Fitting a nanobody to a TPR repeat-containing protein from Geobacteraceae

Target sequence: MNRSEIQQRKGTAGKVGESDAEELYRQGTEALQARNFALAFRLLRGALDRKRSPEHLSQFALALAHYTGNDRAGVALCQEAIRSEPRNPNHFLRLGTIYLVAGRKKEAVRIFNLGLRVGRHAGITRILQALGQRDKPVLPFLARTNPLNKYLGKMRNNFFKKDR

Starting nanobody: QVQLVESGGGLVQAGGSLRLSCGASGTDISNYLMGWYRQASGKQRELVASINPDGDPFYADSVKGRFTISRDNAKNTVYLQMNSLKPEDTAVYYCKARRYGGAGALHYWGQGTQVTVSS

Structure prediction before any mutation:
Amino acid sequence: MNRSEIQQRKGTAGKVGESDAEELYRQGTEALQARNFALAFRLLRGALDRKRSPEHLSQFALALAHYTGNDRAGVALCQEAIRSEPRNPNHFLRLGTIYLVAGRKKEAVRIFNLGLRVGRHAGITRILQALGQRDKPVLPFLARTNPLNKYLGKMRNNFFKKDR
Amino acid sequence: QVQLVESGGGLVQAGGSLRLSCGASGTDISNYLMGWYRQASGKQRELVASINPDGDPFYADSVKGRFTISRDNAKNTVYLQMNSLKPEDTAVYYCKARRYGGAGALHYWGQGTQVTVSS
């Protein structure tokens, strides 16, 4: 590697390093969508190594669960992302999906519903519809009873206790 | 009908070795993520090692360097070579197969084989 190539890499490395993290994240997300889990794992690990943001962490957690079968580690990493960004529904999409991959549909549905309470999310809505969970208009008496508050505290503490 | 049958468990002294086998029937495992899990008395079932269809392994930190997972797709079998065994490795070991189909993943478990490591 000549001096020109070395200087070119050094001159762009700092700013390109952050741009590289976002590009790796985008490519890893595409690999997940294509079900190329080996590639997604490598790309998302690379993104996480360069920028340990909650968005990168929970997406990596999903790839980890798919690629290795280590669903417990995937859940723990998504929970860390949720602790950092409790009102970001993307983390709930990814956590719920890890539960689906693990064969834990009831836990997944509970997590998806929690995600919709913290924010609107078309992806969560589509998954709930595909699972036969209806996104019907909320009846006034359901809104007034507010049963979701009861479930939020219990679901977070019980995720690892429930067995399929 | 998919079935997974583990074998090779038993009683072994600390420092010893065992080789677990998981024979599959009713499906071709070549497209499955195969894994070994273990559950010690009173604890949660945990992943020990997995191997994807491409042959890439993953190991839990507690077993890295001591355990080796491998697959033989021609024999429809997955192996776990366990070396330098410790009393902490005492558990029921389960084989798991995971494949994606339909809207989610398909999961199959074996019935488990006991591994007991004495001091």

The site was mostly helical, with a short loop at target Gly69 and Asn70. The nanobody's CDR2 and nearby framework met the target from Tyr67 to Asn70, while CDR3 reached target Phe37, Asp71 and the stretch around Val101. Residues are numbered sequentially along each chain, not by an antibody scheme.

All structures and effects on binding described here were computed, not measured. Each step changed the nanobody and was compared with the baseline, the best design up to that point.

Step 1. F58L/R98L was strongly disfavored by the calculation. In CDR2, Phe58 had rested against target Thr68 and Asn70. In CDR3, Arg98 had formed a salt bridge with target Asp71 and hydrogen bonds to the backbone of target Ala65 and Val101. Leucine can supply neither polar interaction, but the variant could not be placed reliably, and the two changes could not be judged separately.

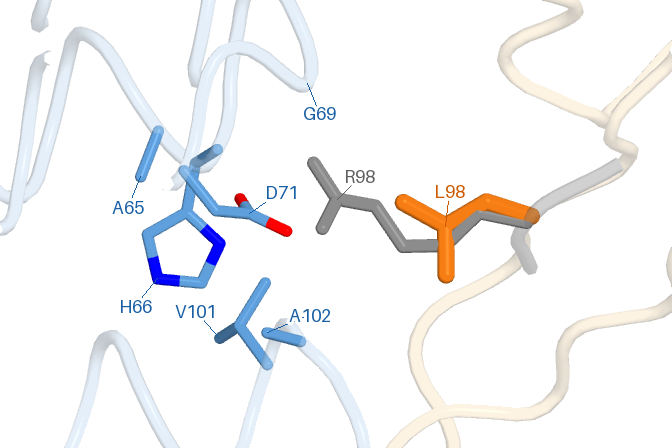
R98L near target Ala65, Asp71 and Val101, with the variant laid onto the earlier pose, the old side chain gray, the new one orange and target residues blue. In every panel, a dashed line is a polar contact in that particular model; the description keeps to bonds found in a majority of the models.

Step 2. S50R/F58V was computed to be highly unfavorable. Ser50, in CDR2, had hydrogen-bonded to the backbone of target Thr68, the residue that Phe58 also touched. No dependable binding pose emerged. Arginine may have been too long for the serine's place, valine too small to replace the ring, or both.

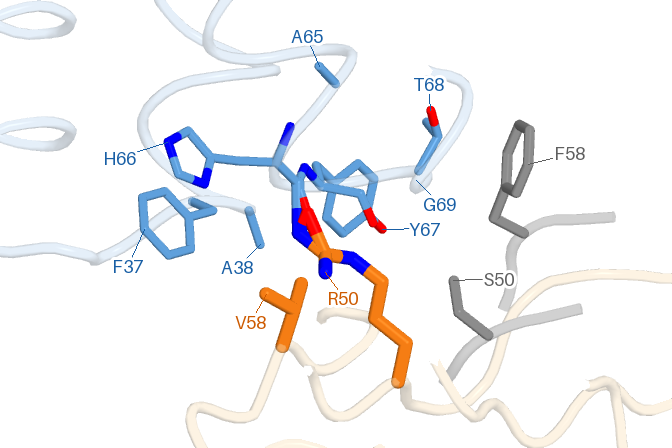
S50R/F58V beside target Tyr67, Thr68 and Gly69.

Step 3. With S50R/Y100L, the nanobody was expected to be a much weaker binder. The changes replaced both the serine bonded to target Thr68 and the CDR3 tyrosine lying against target Phe37, and the pose was again uncertain. Sharing S50R with the previous step cast suspicion on the arginine without proving it responsible.

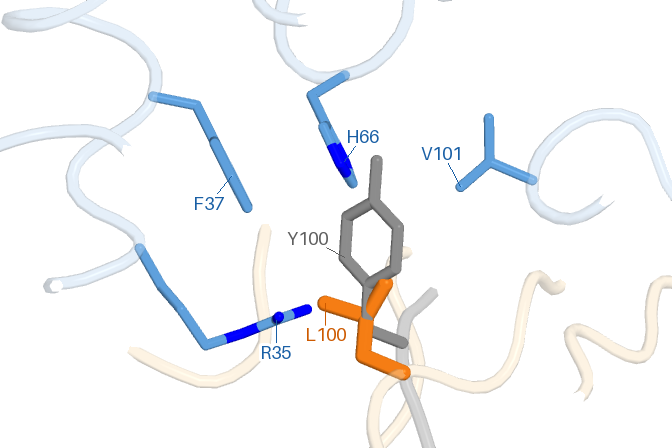
Y100L with target Arg35, Phe37, His66 and Val101.

Step 4. The calculation favored A103I, which became the baseline. Ala103, in CDR3, had made no consistent contact, whereas isoleucine reached target Leu100. The larger, branched side chain probably helped by covering hydrophobic surface that a methyl group had left unused.

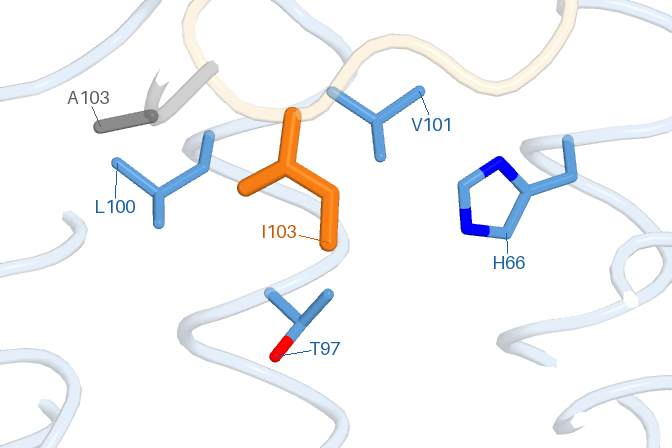
A103I near target Leu100 and Val101, with the old binder laid onto the new pose.

Step 5. S50L was computed to be very unfavorable. Leucine had no hydroxyl to continue the hydrogen bond to the target Thr68 backbone, and the model found no convincing placement. Because this change came alone, it showed that position 50 was sensitive, though not whether size or polarity mattered more.

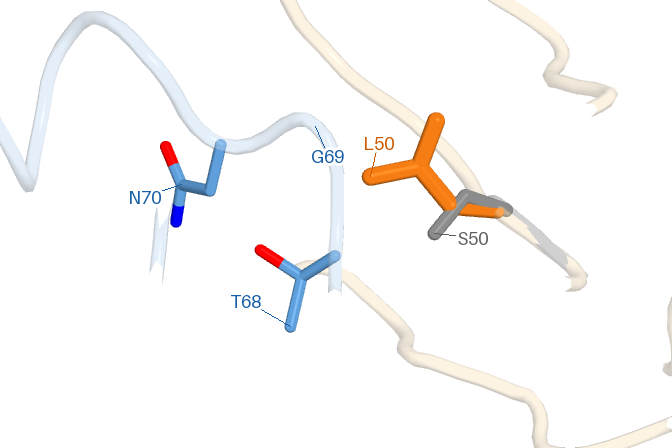
S50L beside target Thr68, Gly69 and Asn70, with the variant laid onto the earlier pose.

Step 6. Y100W was expected to give a weaker binder. Tryptophan lay against target Phe37 and Tyr67, as tyrosine did in the baseline. Elsewhere, nanobody Lys96 gained a salt bridge with target Asp71, and Arg98 gained contacts with target His66. These additions did not explain the decline, and the baseline stayed.

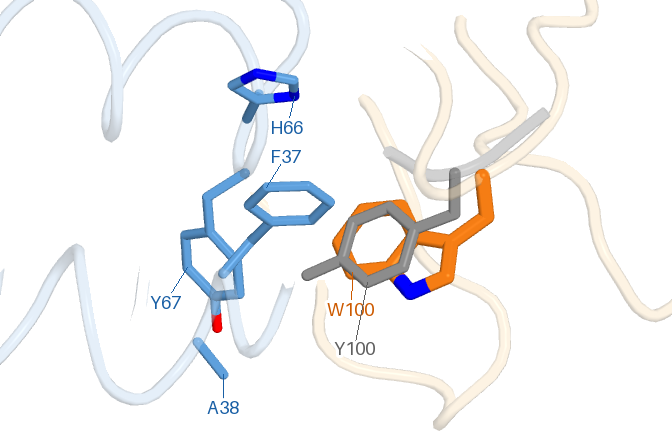
Y100W among target Phe37, His66 and Tyr67.

Step 7. S50L/G101P was heavily disfavored by the calculation and yielded no trustworthy pose. Besides Ser50's bond to target Thr68, the baseline had a hydrogen bond from the backbone of CDR3 Gly101 to target Arg35. Proline restricts a loop's shape, but S50L had already been very costly alone, so proline's own effect remained unknown.

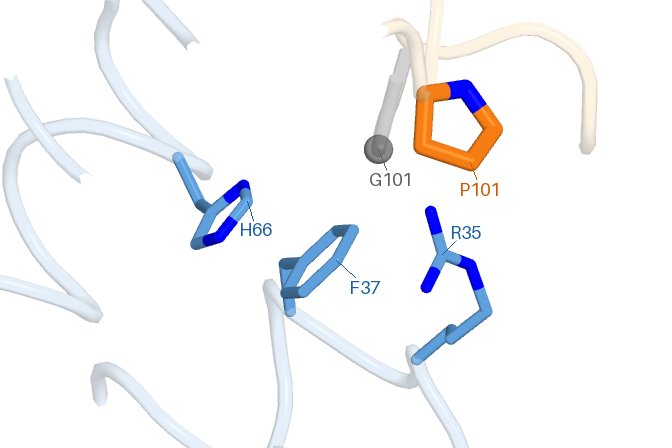
G101P near target Arg35, Phe37 and His66.

Step 8. For S50N, the computed effect was strongly unfavorable. Asparagine kept the hydrogen bond to the target Thr68 backbone and also pressed against that residue, so preserving the bond was not enough. Arginine, leucine and asparagine are all larger than serine, which suggested that this spot had little spare room.

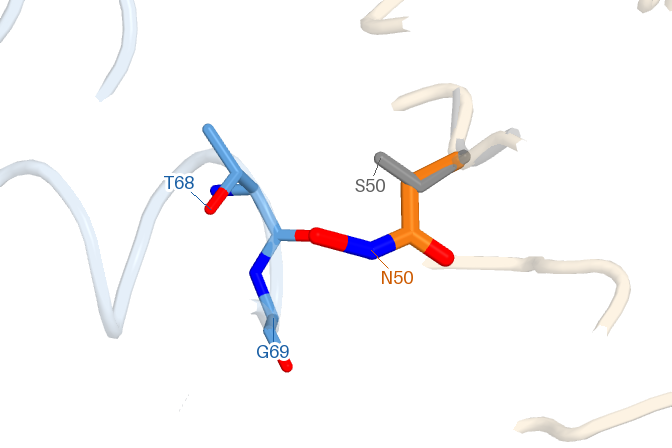
S50N next to target Thr68 and Gly69, with the old binder laid onto the new pose.

Step 9. The N52I/Y100V variant was expected to bind far more weakly. In CDR2, Asn52 had only grazed target Ala38 and Tyr67, and isoleucine settled against Tyr67. Valine at 100, however, lost the tyrosine's contacts with target Phe37 and Tyr67, while Arg98 gained a bond to the target His66 backbone. Valine's short reach was a plausible cause, although neither change was tested alone.

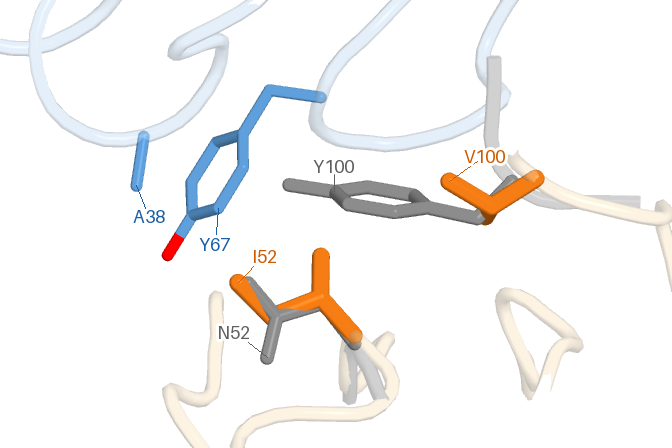
N52I/Y100V with target Ala38 and Tyr67, the old binder laid onto the new pose.

Step 10. F58Y/H107N was computed to be favorable, and both changes joined A103I in the baseline. Tyr58 stayed against target Thr68 but no longer touched Asn70. In CDR3, Asn107 preserved histidine's hydrogen bond to the target Val101 backbone and its contact with target Ala102. Nanobody Lys96 paired with target Asp71, and nanobody Gly104 formed a backbone hydrogen bond with target Gly103. The benefit may have come from these surrounding adjustments, but could not be assigned to either change.

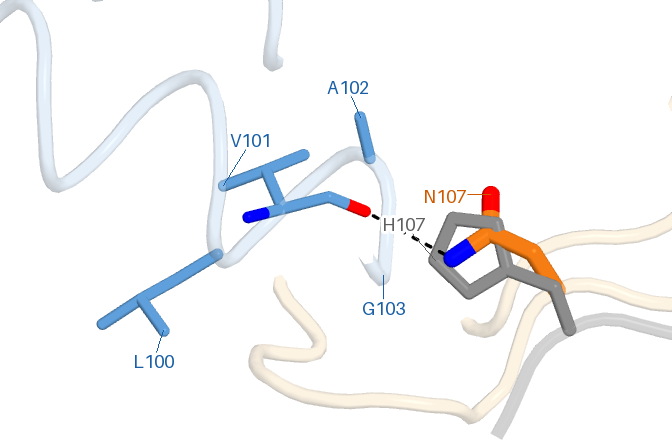
H107N alongside target Val101, Ala102 and Gly103.

Step 11. The calculation strongly disfavored R98L. Leucine still touched target Val101 but gave up the salt bridge to Asp71 and the hydrogen bonds to the Ala65 and Val101 backbone. Nanobody Gly104 also lost its bond to target Gly103. In keeping with step 1, the site appeared to need arginine's charged, hydrogen-donating tip, for which hydrophobic contact was no substitute.

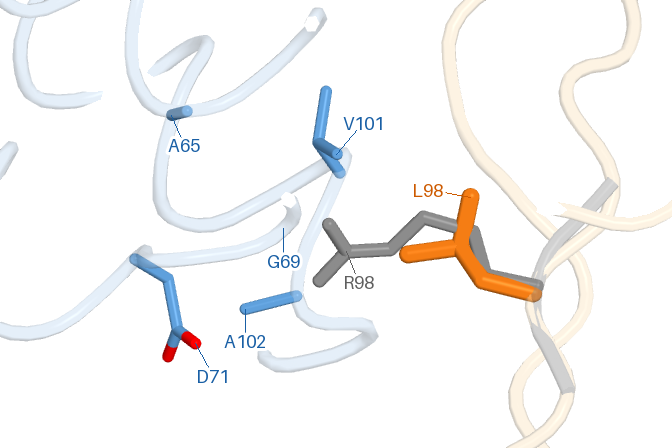
R98L facing target Ala65, Asp71 and Val101.

Step 12. Y100L/G101V was expected to make a stronger binder, and the pair was carried forward. Tyr100 had by then touched only target Phe37, whereas leucine met target Arg35, Phe37, His66 and Val101. The nanobody's new valine had no lasting contact, and the backbone bond to target Arg35 passed from Gly101 to Gly102. Nanobody Ile103 also reached target Leu131, and Ala105 met target Val101. Arg98's bond to target Ala65 was lost, as were Gly104's bonds to target Leu100 and Gly103. The pattern suggested that CDR3 had resettled, trading some hydrogen bonds for broader packing.

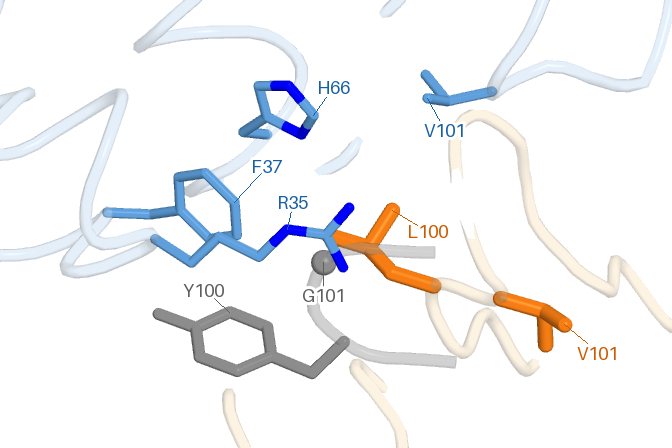
Y100L/G101V near target Arg35, Phe37, His66 and Val101, with the old binder laid onto the new pose.

Step 13. I103W was computed to be about neutral, so isoleucine stayed. Tryptophan exchanged contacts with target Leu100 and Leu131 for contacts with target Arg126, Ile127 and Ala130. The position seemed to accept either large hydrophobic side chain, with no reward for extra bulk.

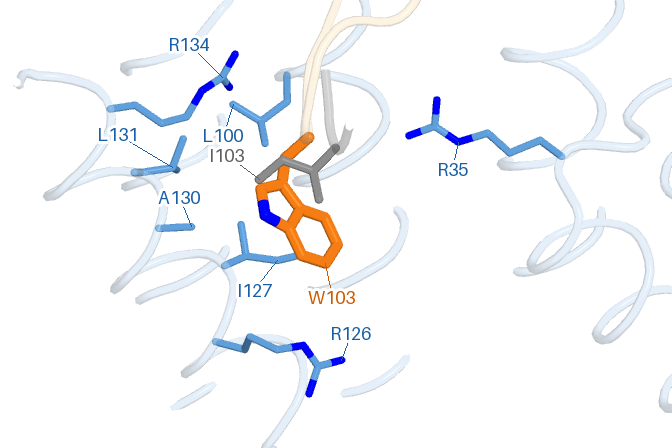
I103W among target Leu100, Arg126, Ile127, Ala130 and Leu131.

Step 14. D56V was disfavored by the calculation. In CDR2, both aspartate and valine leaned on target Tyr67, and the hydrogen bond that Asp56 made to it in the starting design was already absent. The contacts therefore offered no explanation. Aspartate may simply have better suited the loop or the surrounding water.

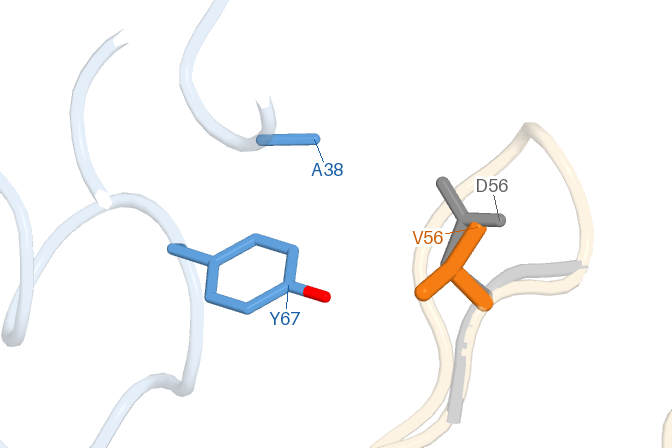
D56V beside target Ala38 and Tyr67.

Step 15. L100Y was neither favored nor disfavored to any real degree, and leucine was kept. Tyrosine retained contact with target Phe37, His66 and Val101, lost Arg35, and hydrogen-bonded to the backbone of target Ala65 and His66. Nanobody Ile103 also gained target Ile127. Since this variant differed from the step 10 design only by G101V, the gain in step 12 probably came mainly from that valine, perhaps through its effect on loop shape.

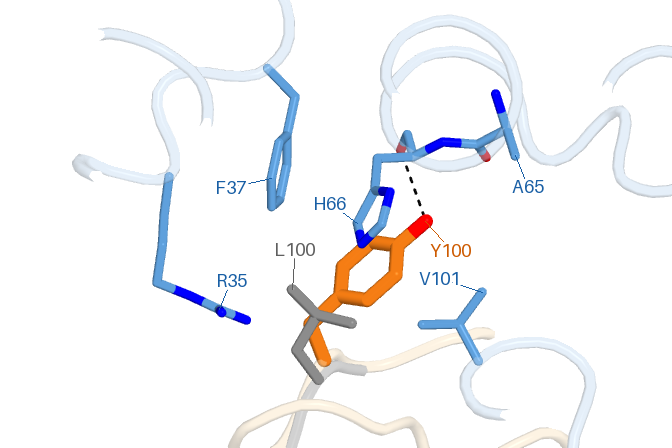
L100Y with target Arg35, Phe37, Ala65, His66 and Val101.

The best design came from step 12 and carried F58Y/Y100L/G101V/A103I/H107N. It had a confidently modelled interface and was expected to be a much stronger binder than the starting nanobody.

Final nanobody: QVQLVESGGGLVQAGGSLRLSCGASGTDISNYLMGWYRQASGKQRELVASINPDGDPYYADSVKGRFTISRDNAKNTVYLQMNSLKPEDTAVYYCKARRLVGIGALNYWGQGTQVTVSS

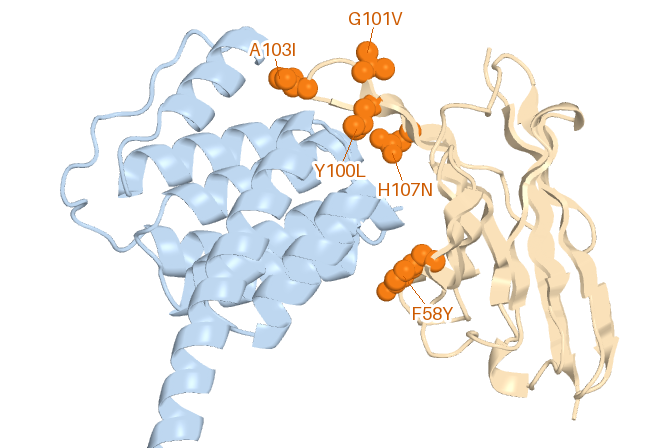
The whole final complex, with the target pale blue, the nanobody pale orange and side chains that differ from the start shown as orange spheres.

The predictions favored a binder with two polar anchors: a small serine at 50 against the target Thr68 backbone, and arginine at 98 paired with target Asp71, which Lys96 also engaged. Around these, they favored keeping Asp56 by target Tyr67, and the best design had an aromatic ring at 58 on target Thr68 and Asn107 bonded to the target Val101 backbone. Framework Tyr37, Gln44 and Leu47 contacted the target between Thr68 and Arg72, but were never varied.

In CDR3, the predictions favored leucine or tyrosine at 100 against target Phe37, valine over glycine at 101, and a large hydrophobic residue at 103, with isoleucine reaching target Leu100 and Leu131. They argued against enlarging Ser50, replacing Arg98 with leucine, and putting valine at 56 or tryptophan at 100. Valine at 100, proline at 101, isoleucine at 52 and aliphatic residues at 58 appeared only in disfavored pairs, so their individual effects remained unresolved.